# Reshaping a minibinder for an Erwinia DUF1311 protein

The starting design is an 87-residue minibinder with four helices, lying against a largely helical surface of a DUF1311 domain-containing protein from Erwinia. All structures and binding effects described here are computed, not measured.

Target sequence: MKKSLAFVLLICQASFAQENCATITNSEQYYNCSYIKKEAATKRLDAVYSKYLTEVTHSYTAHKNIGEDLLAKIKKSQVAWLNYMHATCDIYAFQIDENNQRHTAAINQCVTDMSEKRVTELAEMIANI

Starting binder sequence: SEDALESLPDEIFARVLETFQPESPEEELNAVLWVFGHLGGALEVGEFDEDAEDEELAEQVLDAADAAIEDYVETGGESLADRFFRQ

Backbone model:
């Protein structure tokens, strides 16, 4: 398991140098870990989205007008997805008092989960170029 | 072939610290998450030749890490979500 698990462990170890999120014991640690996970997931999504734009640009060098039209559609799709995610996560956290730190943690967890699913969706779109 | 893959986290972290010399815990966390997030993205899209020898695979990962570091310098480490919510 050296190759696949090593990359997963890389992300976990680097993200939690100051916090041990494998053993959460209090609410402040729970919130801090939710923030770290959300930041990691959104940065992974940004990387895959940027890769998608680059791959389209490279694949359409001979047909730049078509490539630019596709880039515009991809950008529109991602903006719509970000709005959808934000609205969805507000629903997810609706029952928790907005002044409670658990509300923000629930938002972070929702953003993490949706971003990881979007990473998979974008990776499939890249593979189909 | 030593434990080239096992030493990657420490080596990547050292390169991040050497390049950015972060002045706060927030800067350090942002830079580290940026680089390892981009490595996770590269893994997800199949950028690495997983059949390569361990040393060659480690070099591929380090090359990707160096590219992510360069991108961080160019963008200031700001994700698309961050730019979106500033609007």
């Amino acid at each position: 398991m050296k190759k696949s698990l090593a990359f997963v462990l890389l992300i976990c170890q680097a993200s939690f140098a100051q916090e041990n999120c494998a053993t959460i014991t209090n609410s402040e640690q729970y919130y801090n870990c939710s923030y770290i996970k959300k930041e990691a997931a959104t940065k992974r999504l940004d990387a895959v989205y940027s890769k998608y734009l680059t791959e389209v640009t490279h694949s359409y060098t001979a047909h730049k007008n078509i490539g630019e039209d596709l880039l515009a559609k991809i950008k529109k799709s991602q903006v719509a997805w970000l709005n959808y995610m934000h609205a969805t996560c507000d629903i997810y956290a609706f029952q928790i008092d907005e002044n409670n730190q658990r509300h923000t943690a629930a938002i972070n967890q929702c953003v993490t989960d949706m971003s990881e699913k979007r990473v998979t969706e974008l990776a499939e779109m890249i593979a189909n170029i | 072939s030593e434990d080239a893959l096992e030493s990657l986290p420490d080596e990547i972290f050292a390169r991040v610290l050497e390049t950015f010399q972060p002045e706060s815990p927030e800067e350090e966390l942002n830079a580290v998450l940026w680089v390892f997030g981009h490595l996770g993205g590269a893994l997800e899209v199949g950028e690495f030749d997983e059949d390569a020898e361990d040393e060659e695979l480690a070099e591929q990962v380090l090359d990707a890490a160096d590219a992510a570091i360069e991108d961080y310098v160019e963008t200031g480490g700001e994700s698309l979500a961050d730019r979106f919510f500033r609007q």

In binder helix 2, N30 hydrogen-bonds to target K43, which L33 and W34 also touch. Binder H38 meets target A47, while binder E44 and V45 reach target V119, V48 and A123. Binder E47 and D54 form salt bridges with target K51 and K2, respectively. Binder S79 and helix 4 cover target D46, Y49, L82, N83 and H86.

## L5I/S79E

What happens with the binder replacements L5I/S79E, in helix 1 and the loop before helix 4? Predicted affinity decreases, and the starting design stays.

Binder L5 only grazes target K2 and K3, while S79 rests against target D46. The variant cannot be placed reliably, so repulsion between the new glutamate and that aspartate is only a possibility.

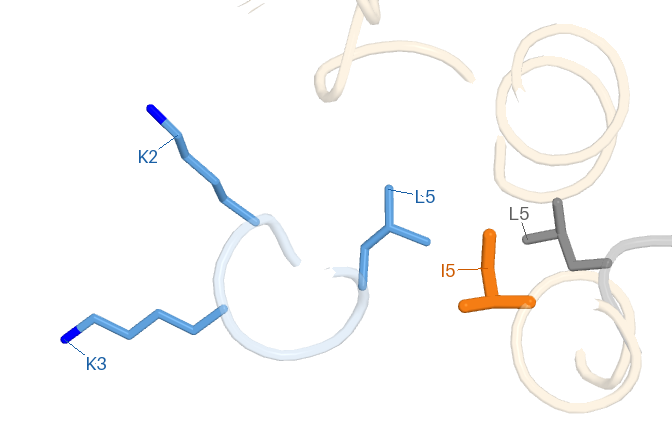
L5I near target K2, K3 and L5, with the old side chain gray, the new one orange and target residues blue. Dashes in these pictures mark polar contacts in a single prediction; the text goes by what most predictions agree on, which may be fewer bonds.

## G41A/L80P

How does the binder fare with G41A/L80P, in helices 2 and 4? Predicted affinity increases greatly, making this the best design so far.

Where glycine makes little contact, A41 fits against target A47, V48 and K51. P80 loses leucine's backbone hydrogen bond to target D46 but packs against D46 and Y49. The binder shifts, and its S79 now hydrogen-bonds to target D46. Alanine may fill a gap and proline may steady the start of helix 4, but their effects cannot be separated.

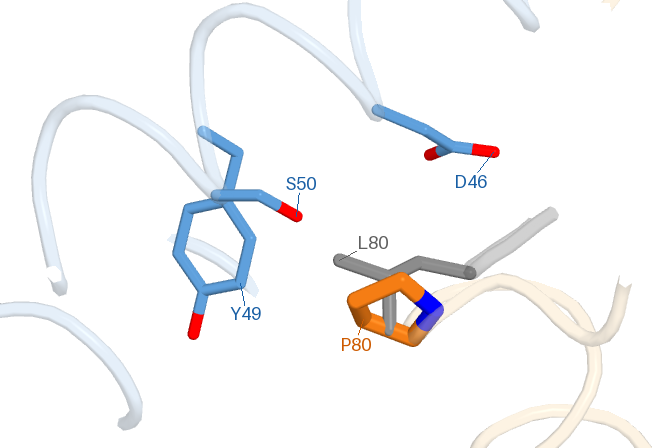
L80P beside target D46, Y49 and S50.

## A81S/F85L

What does A81S/F85L do in helix 4? It increases predicted affinity, and both replacements are carried forward.

Binder A81 hardly reaches target D46 and L82, whereas S81 hydrogen-bonds to D46 through both backbone and side chain and rests on L82. L85 keeps phenylalanine's contact with target H86 but drops that with L82. A hydroxyl suits a carboxylate, so the new bonds are a plausible source of the gain.

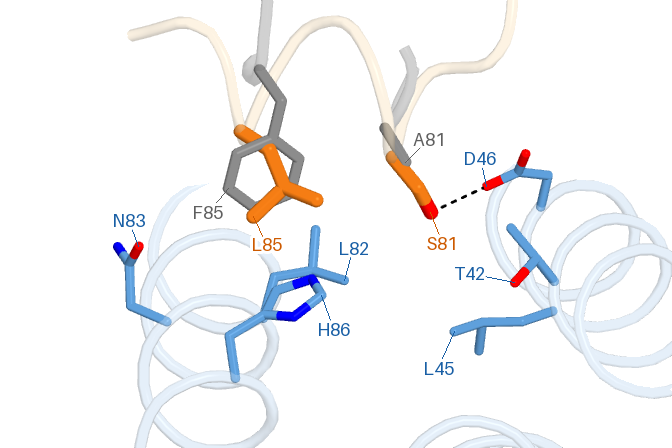
A81S/F85L with target D46, L82, N83 and H86.

## H38E/S81Y

What follows from H38E/S81Y, an acid in helix 2 and a ring in helix 4? There is a large decrease in predicted affinity, and neither is kept.

Binder E38 trades contact with target A47 for a salt bridge to K43. Y81 gives up serine's bonds to target D46 and lies against T42, M85 and V111. The binder moves, breaking the bond from its N30 to target K43. These losses may outweigh the new salt bridge.

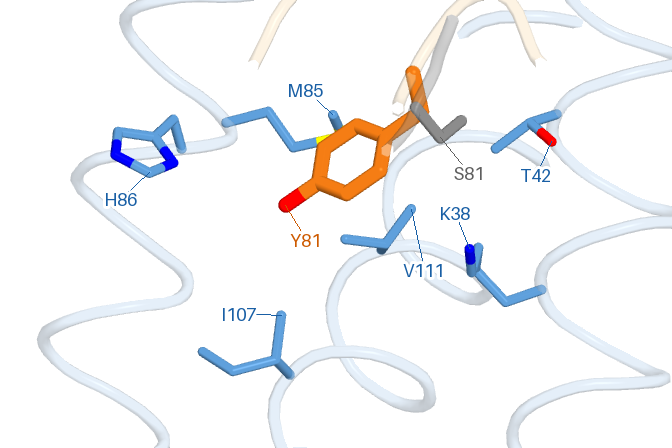
S81Y near target T42, M85 and V111, with the old binder laid onto the new pose.

## F36L/A42E

How does F36L/A42E, both in helix 2, affect the design? Predicted affinity decreases, so the pair is dropped.

Binder F36 covers target L9, C12 and Q13, but leucine misses L9. E42 gains a salt bridge to target K51 while binder A41 loses contact with that lysine. The charge pair may not repay the lost packing.

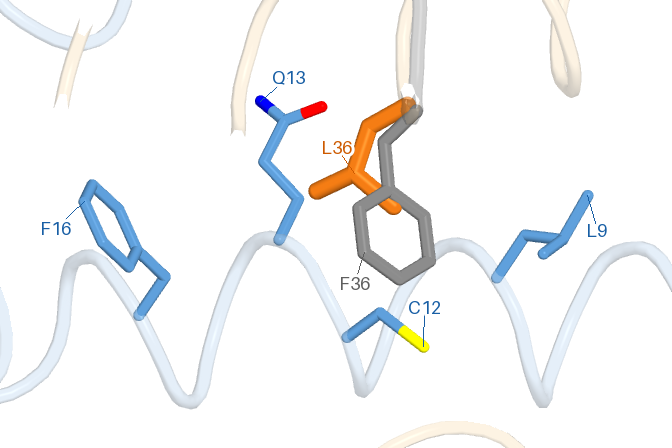
F36L among target L9, C12, Q13 and F16.

## E44L/L85A

What comes of E44L/L85A, which removes a charge in helix 2 and trims a side chain in helix 4? Predicted affinity decreases sharply, and the variant is set aside.

Beforehand, binder E44 touches target V119 and binder L85 touches target H86. Afterward, no dependable arrangement emerges, so contacts cannot show which replacement is responsible.

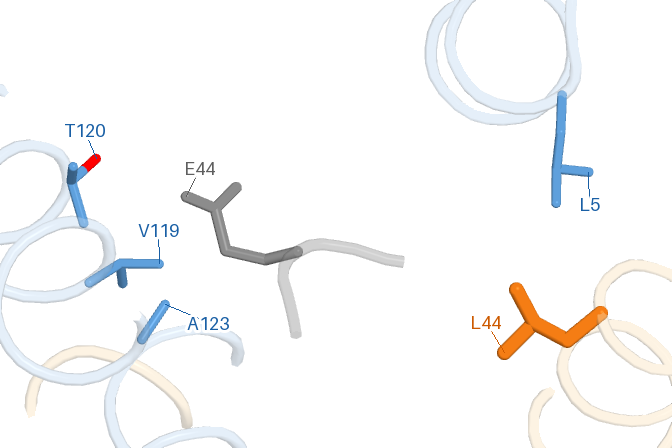
E44L near target L5, V119, T120 and A123, with the variant laid onto the earlier pose.

## L43F/E47D

Where does L43F/E47D, in helix 2 and the following loop, lead? It decreases predicted affinity and is not retained.

Binder L43 nestles against target L5 and A6, whereas phenylalanine finds no lasting contact. The shorter D47 preserves the salt bridge to target K51 but not glutamate's packing against it. Each keeps its chemical class, which suggests that shape and reach matter.

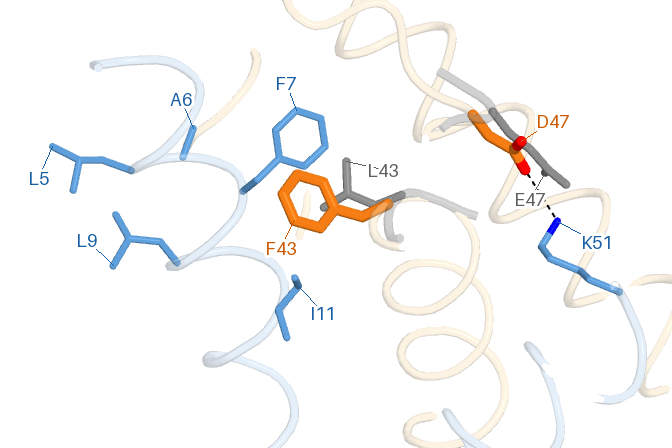
L43F/E47D with target L5, A6, L9 and K51.

## P9K/F36N

What if P9K/F36N brings polar side chains into helices 1 and 2? A steep decrease in predicted affinity rules the pair out.

Binder P9 lies on target V8 and C12, next to where binder F36 sits. The variant has no trustworthy placement, but lysine and asparagine plausibly suit this mostly nonpolar patch poorly, since burying polar groups without partners is costly.

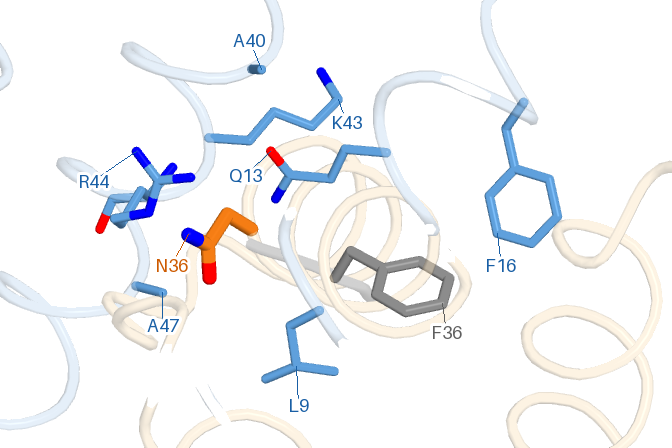
F36N near target L9, Q13 and F16, with the variant laid onto the earlier pose.

## F48V/S79N

How do the loop replacements F48V/S79N turn out? Predicted affinity decreases, leaving the best design so far unchanged.

Binder F48 reaches target L5, while the smaller valine holds no steady contact. N79 still touches target D46 but lacks serine's hydrogen bond. Asparagine can donate such bonds, so its geometry may be the difficulty.

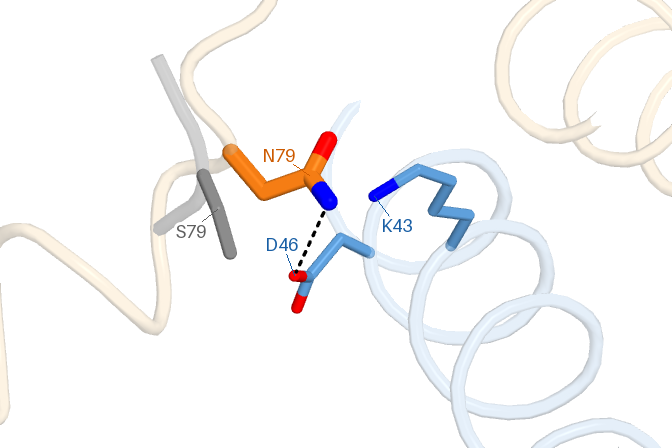
S79N beside target K43 and D46.

## L8F/F36N

What results when L8F/F36N adds a ring to helix 1 and takes one from helix 2? Predicted affinity decreases greatly, and both are discarded.

Binder F8 turns leucine's faint touch on target V8 into packing. N36, however, keeps only target C12, losing L9 and Q13, and the salt bridge from binder E6 to target K3 disappears. The added ring apparently cannot make up for these losses.

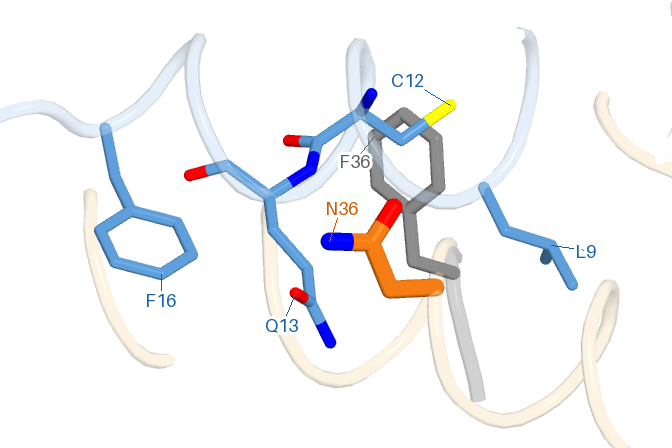
F36N with target L9, C12, Q13 and F16.

## P9F/L33M

How does the design respond to P9F/L33M, in helices 1 and 2? Its predicted affinity decreases by a wide margin, so neither stays.

Binder F9 retains target C12 but loses V8, and binder M33 retains target A40 but loses E39. Farther away, binder P80 leaves target Y49. Although binder D82 gains a salt bridge to target K43, the new shapes seem to disturb the wider fit.

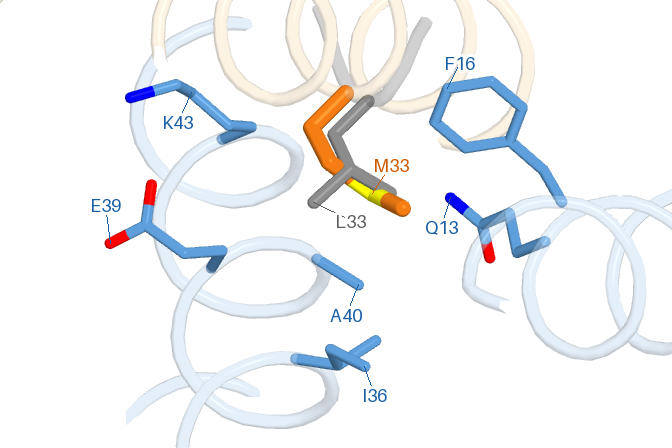
L33M near target I36, E39, A40 and K43.

## F13L/F84L

What happens when F13L/F84L exchanges rings for leucines in helices 1 and 4? Predicted affinity increases, and this variant becomes the best design so far.

Binder L13 lets go of target F16. L84 keeps target Y49, Q78 and V79 and swaps L82 for K75, while binder L29 gains target I36. Leucine may fit the site around position 84 better, though neither replacement is tested alone.

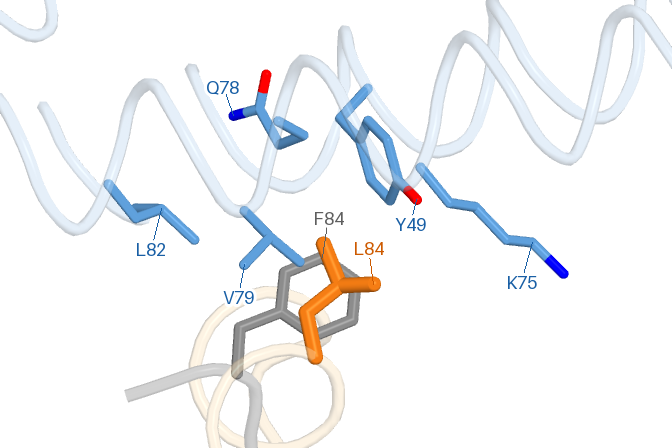
F84L among target Y49, K75, Q78, V79 and L82.

## S79Y/L85M

What is the effect of S79Y/L85M, just before and within helix 4? The decrease in predicted affinity is large, and the pair is rejected.

Binder Y79 hydrogen-bonds to the backbone of target K43 and spreads over K43, D46 and A47. Yet target D46 loses both its bond to binder S79 and its contact with binder P80. M85 touches target L82, as leucine does by this stage, so the disruption around the aspartate seems the likelier cause.

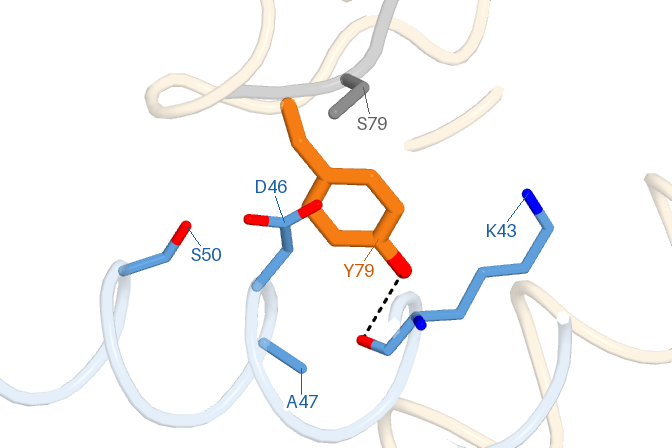
S79Y beside target K43, D46, A47 and S50.

## F36L/L84Y

What does F36L/L84Y bring to helices 2 and 4? It greatly decreases predicted affinity and is not carried forward.

Binder L36 again loses target L9, touching C12, Q13 and F16. Y84 loses target Q78, and binder S81 loses its backbone bond to target D46. Tyrosine's bulk may unsettle helix 4, but either replacement could contribute.

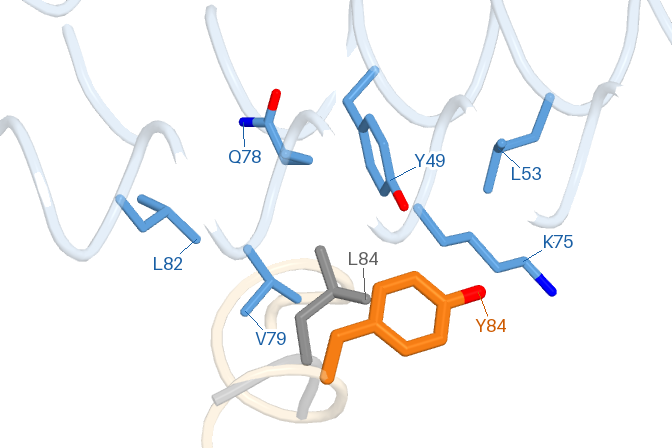
L84Y among target Y49, K75, Q78 and V79.

## L33V/P80F

How does L33V/P80F, in helices 2 and 4, compare? Predicted affinity decreases, so binder L33 and P80 remain.

V33 keeps target E39 but moves from A40 and K43 to Y35 and I36. F80 retains target D46 and Y49 and adds a backbone bond to D46. The whole binder shifts, separating its F36 from target L9 and its H38 from target A47, which may cost more than the bond provides.

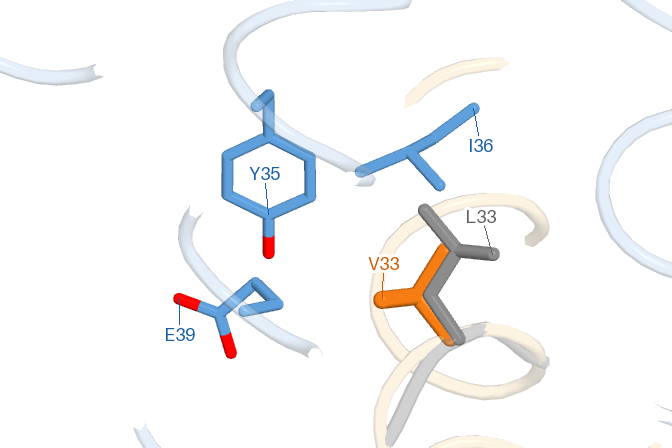
L33V near target Y35, I36 and E39, with the old binder laid onto the new pose.

## W34F/H38A

What happens when W34F/H38A shrinks side chains in helix 2? Predicted affinity is essentially unchanged, and the best design so far stands.

Binder F34 rests on target K43 as tryptophan does, while binder A38 only brushes target A47, where histidine packs. A smaller ring seems sufficient at 34, and the histidine contact appears dispensable.

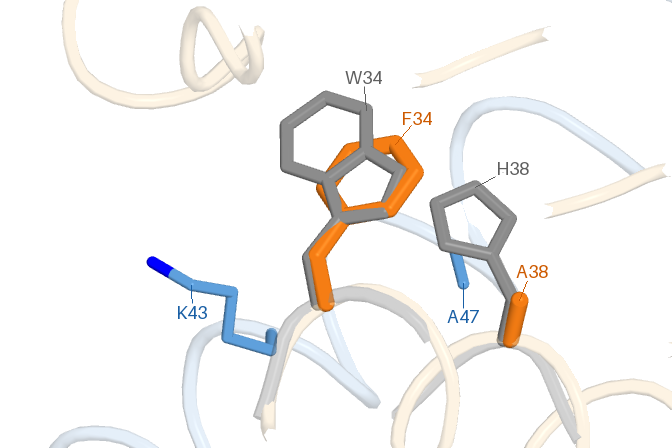
W34F/H38A with target K43 and A47.

## L33A/E44R

How does L33A/E44R, a truncation and a charge reversal in helix 2, fare? Predicted affinity holds about level, and the pair is not adopted.

Binder A33 keeps only target K43, while binder L29 picks up target Y35 and E39. R44 leaves target V119 and A123 to touch and hydrogen-bond to T120. The gains may offset the losses.

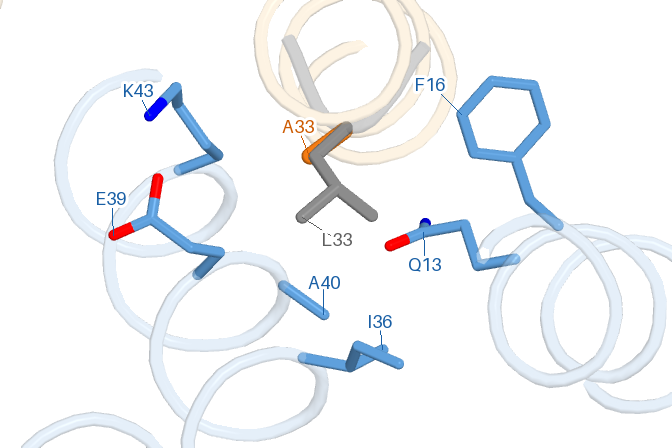
L33A near target E39, A40 and K43.

## The resulting design

The best design overall carries G41A/L80P, A81S/F85L and F13L/F84L. Its predicted affinity is far above that of the start, and its interface is modelled with confidence.

Final binder sequence: SEDALESLPDEILARVLETFQPESPEEELNAVLWVFGHLGAALEVGEFDEDAEDEELAEQVLDAADAAIEDYVETGGESPSDRLLRQ

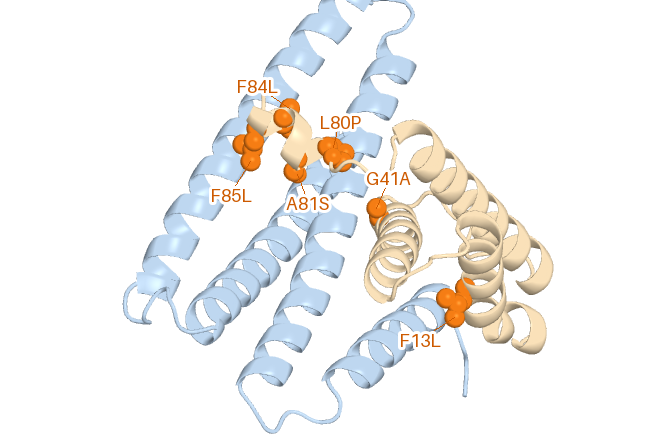
The whole final complex, with the target pale blue, the binder pale orange and side chains that differ from the start as orange spheres.

## What this target wants

Because replacements come in pairs, preferences at single positions are inferences. Around target D46, the predictions favor small hydrogen-bond donors flanking a proline: binder S79, P80 and S81. Every variant with a larger residue at 79 or 81 loses predicted affinity. Nearby, they favor leucine over a ring at binder 84, against target Y49 and V79, and leucine at binder 85.

On the nonpolar stretch from target L5 to C12, they favor keeping binder P9, F36, L43 and F48. Beside target K51, they favor a small alanine at binder 41 and a glutamate at 47, long enough to pack as well as pair charges. Binder positions 33, 34, 38 and 44 tolerate some replacements, though not every combination tried.

The predictions argue against smaller or polar residues at binder 36, against crowding the serines at target D46, and against gaining a salt bridge at the expense of existing packing and hydrogen bonds.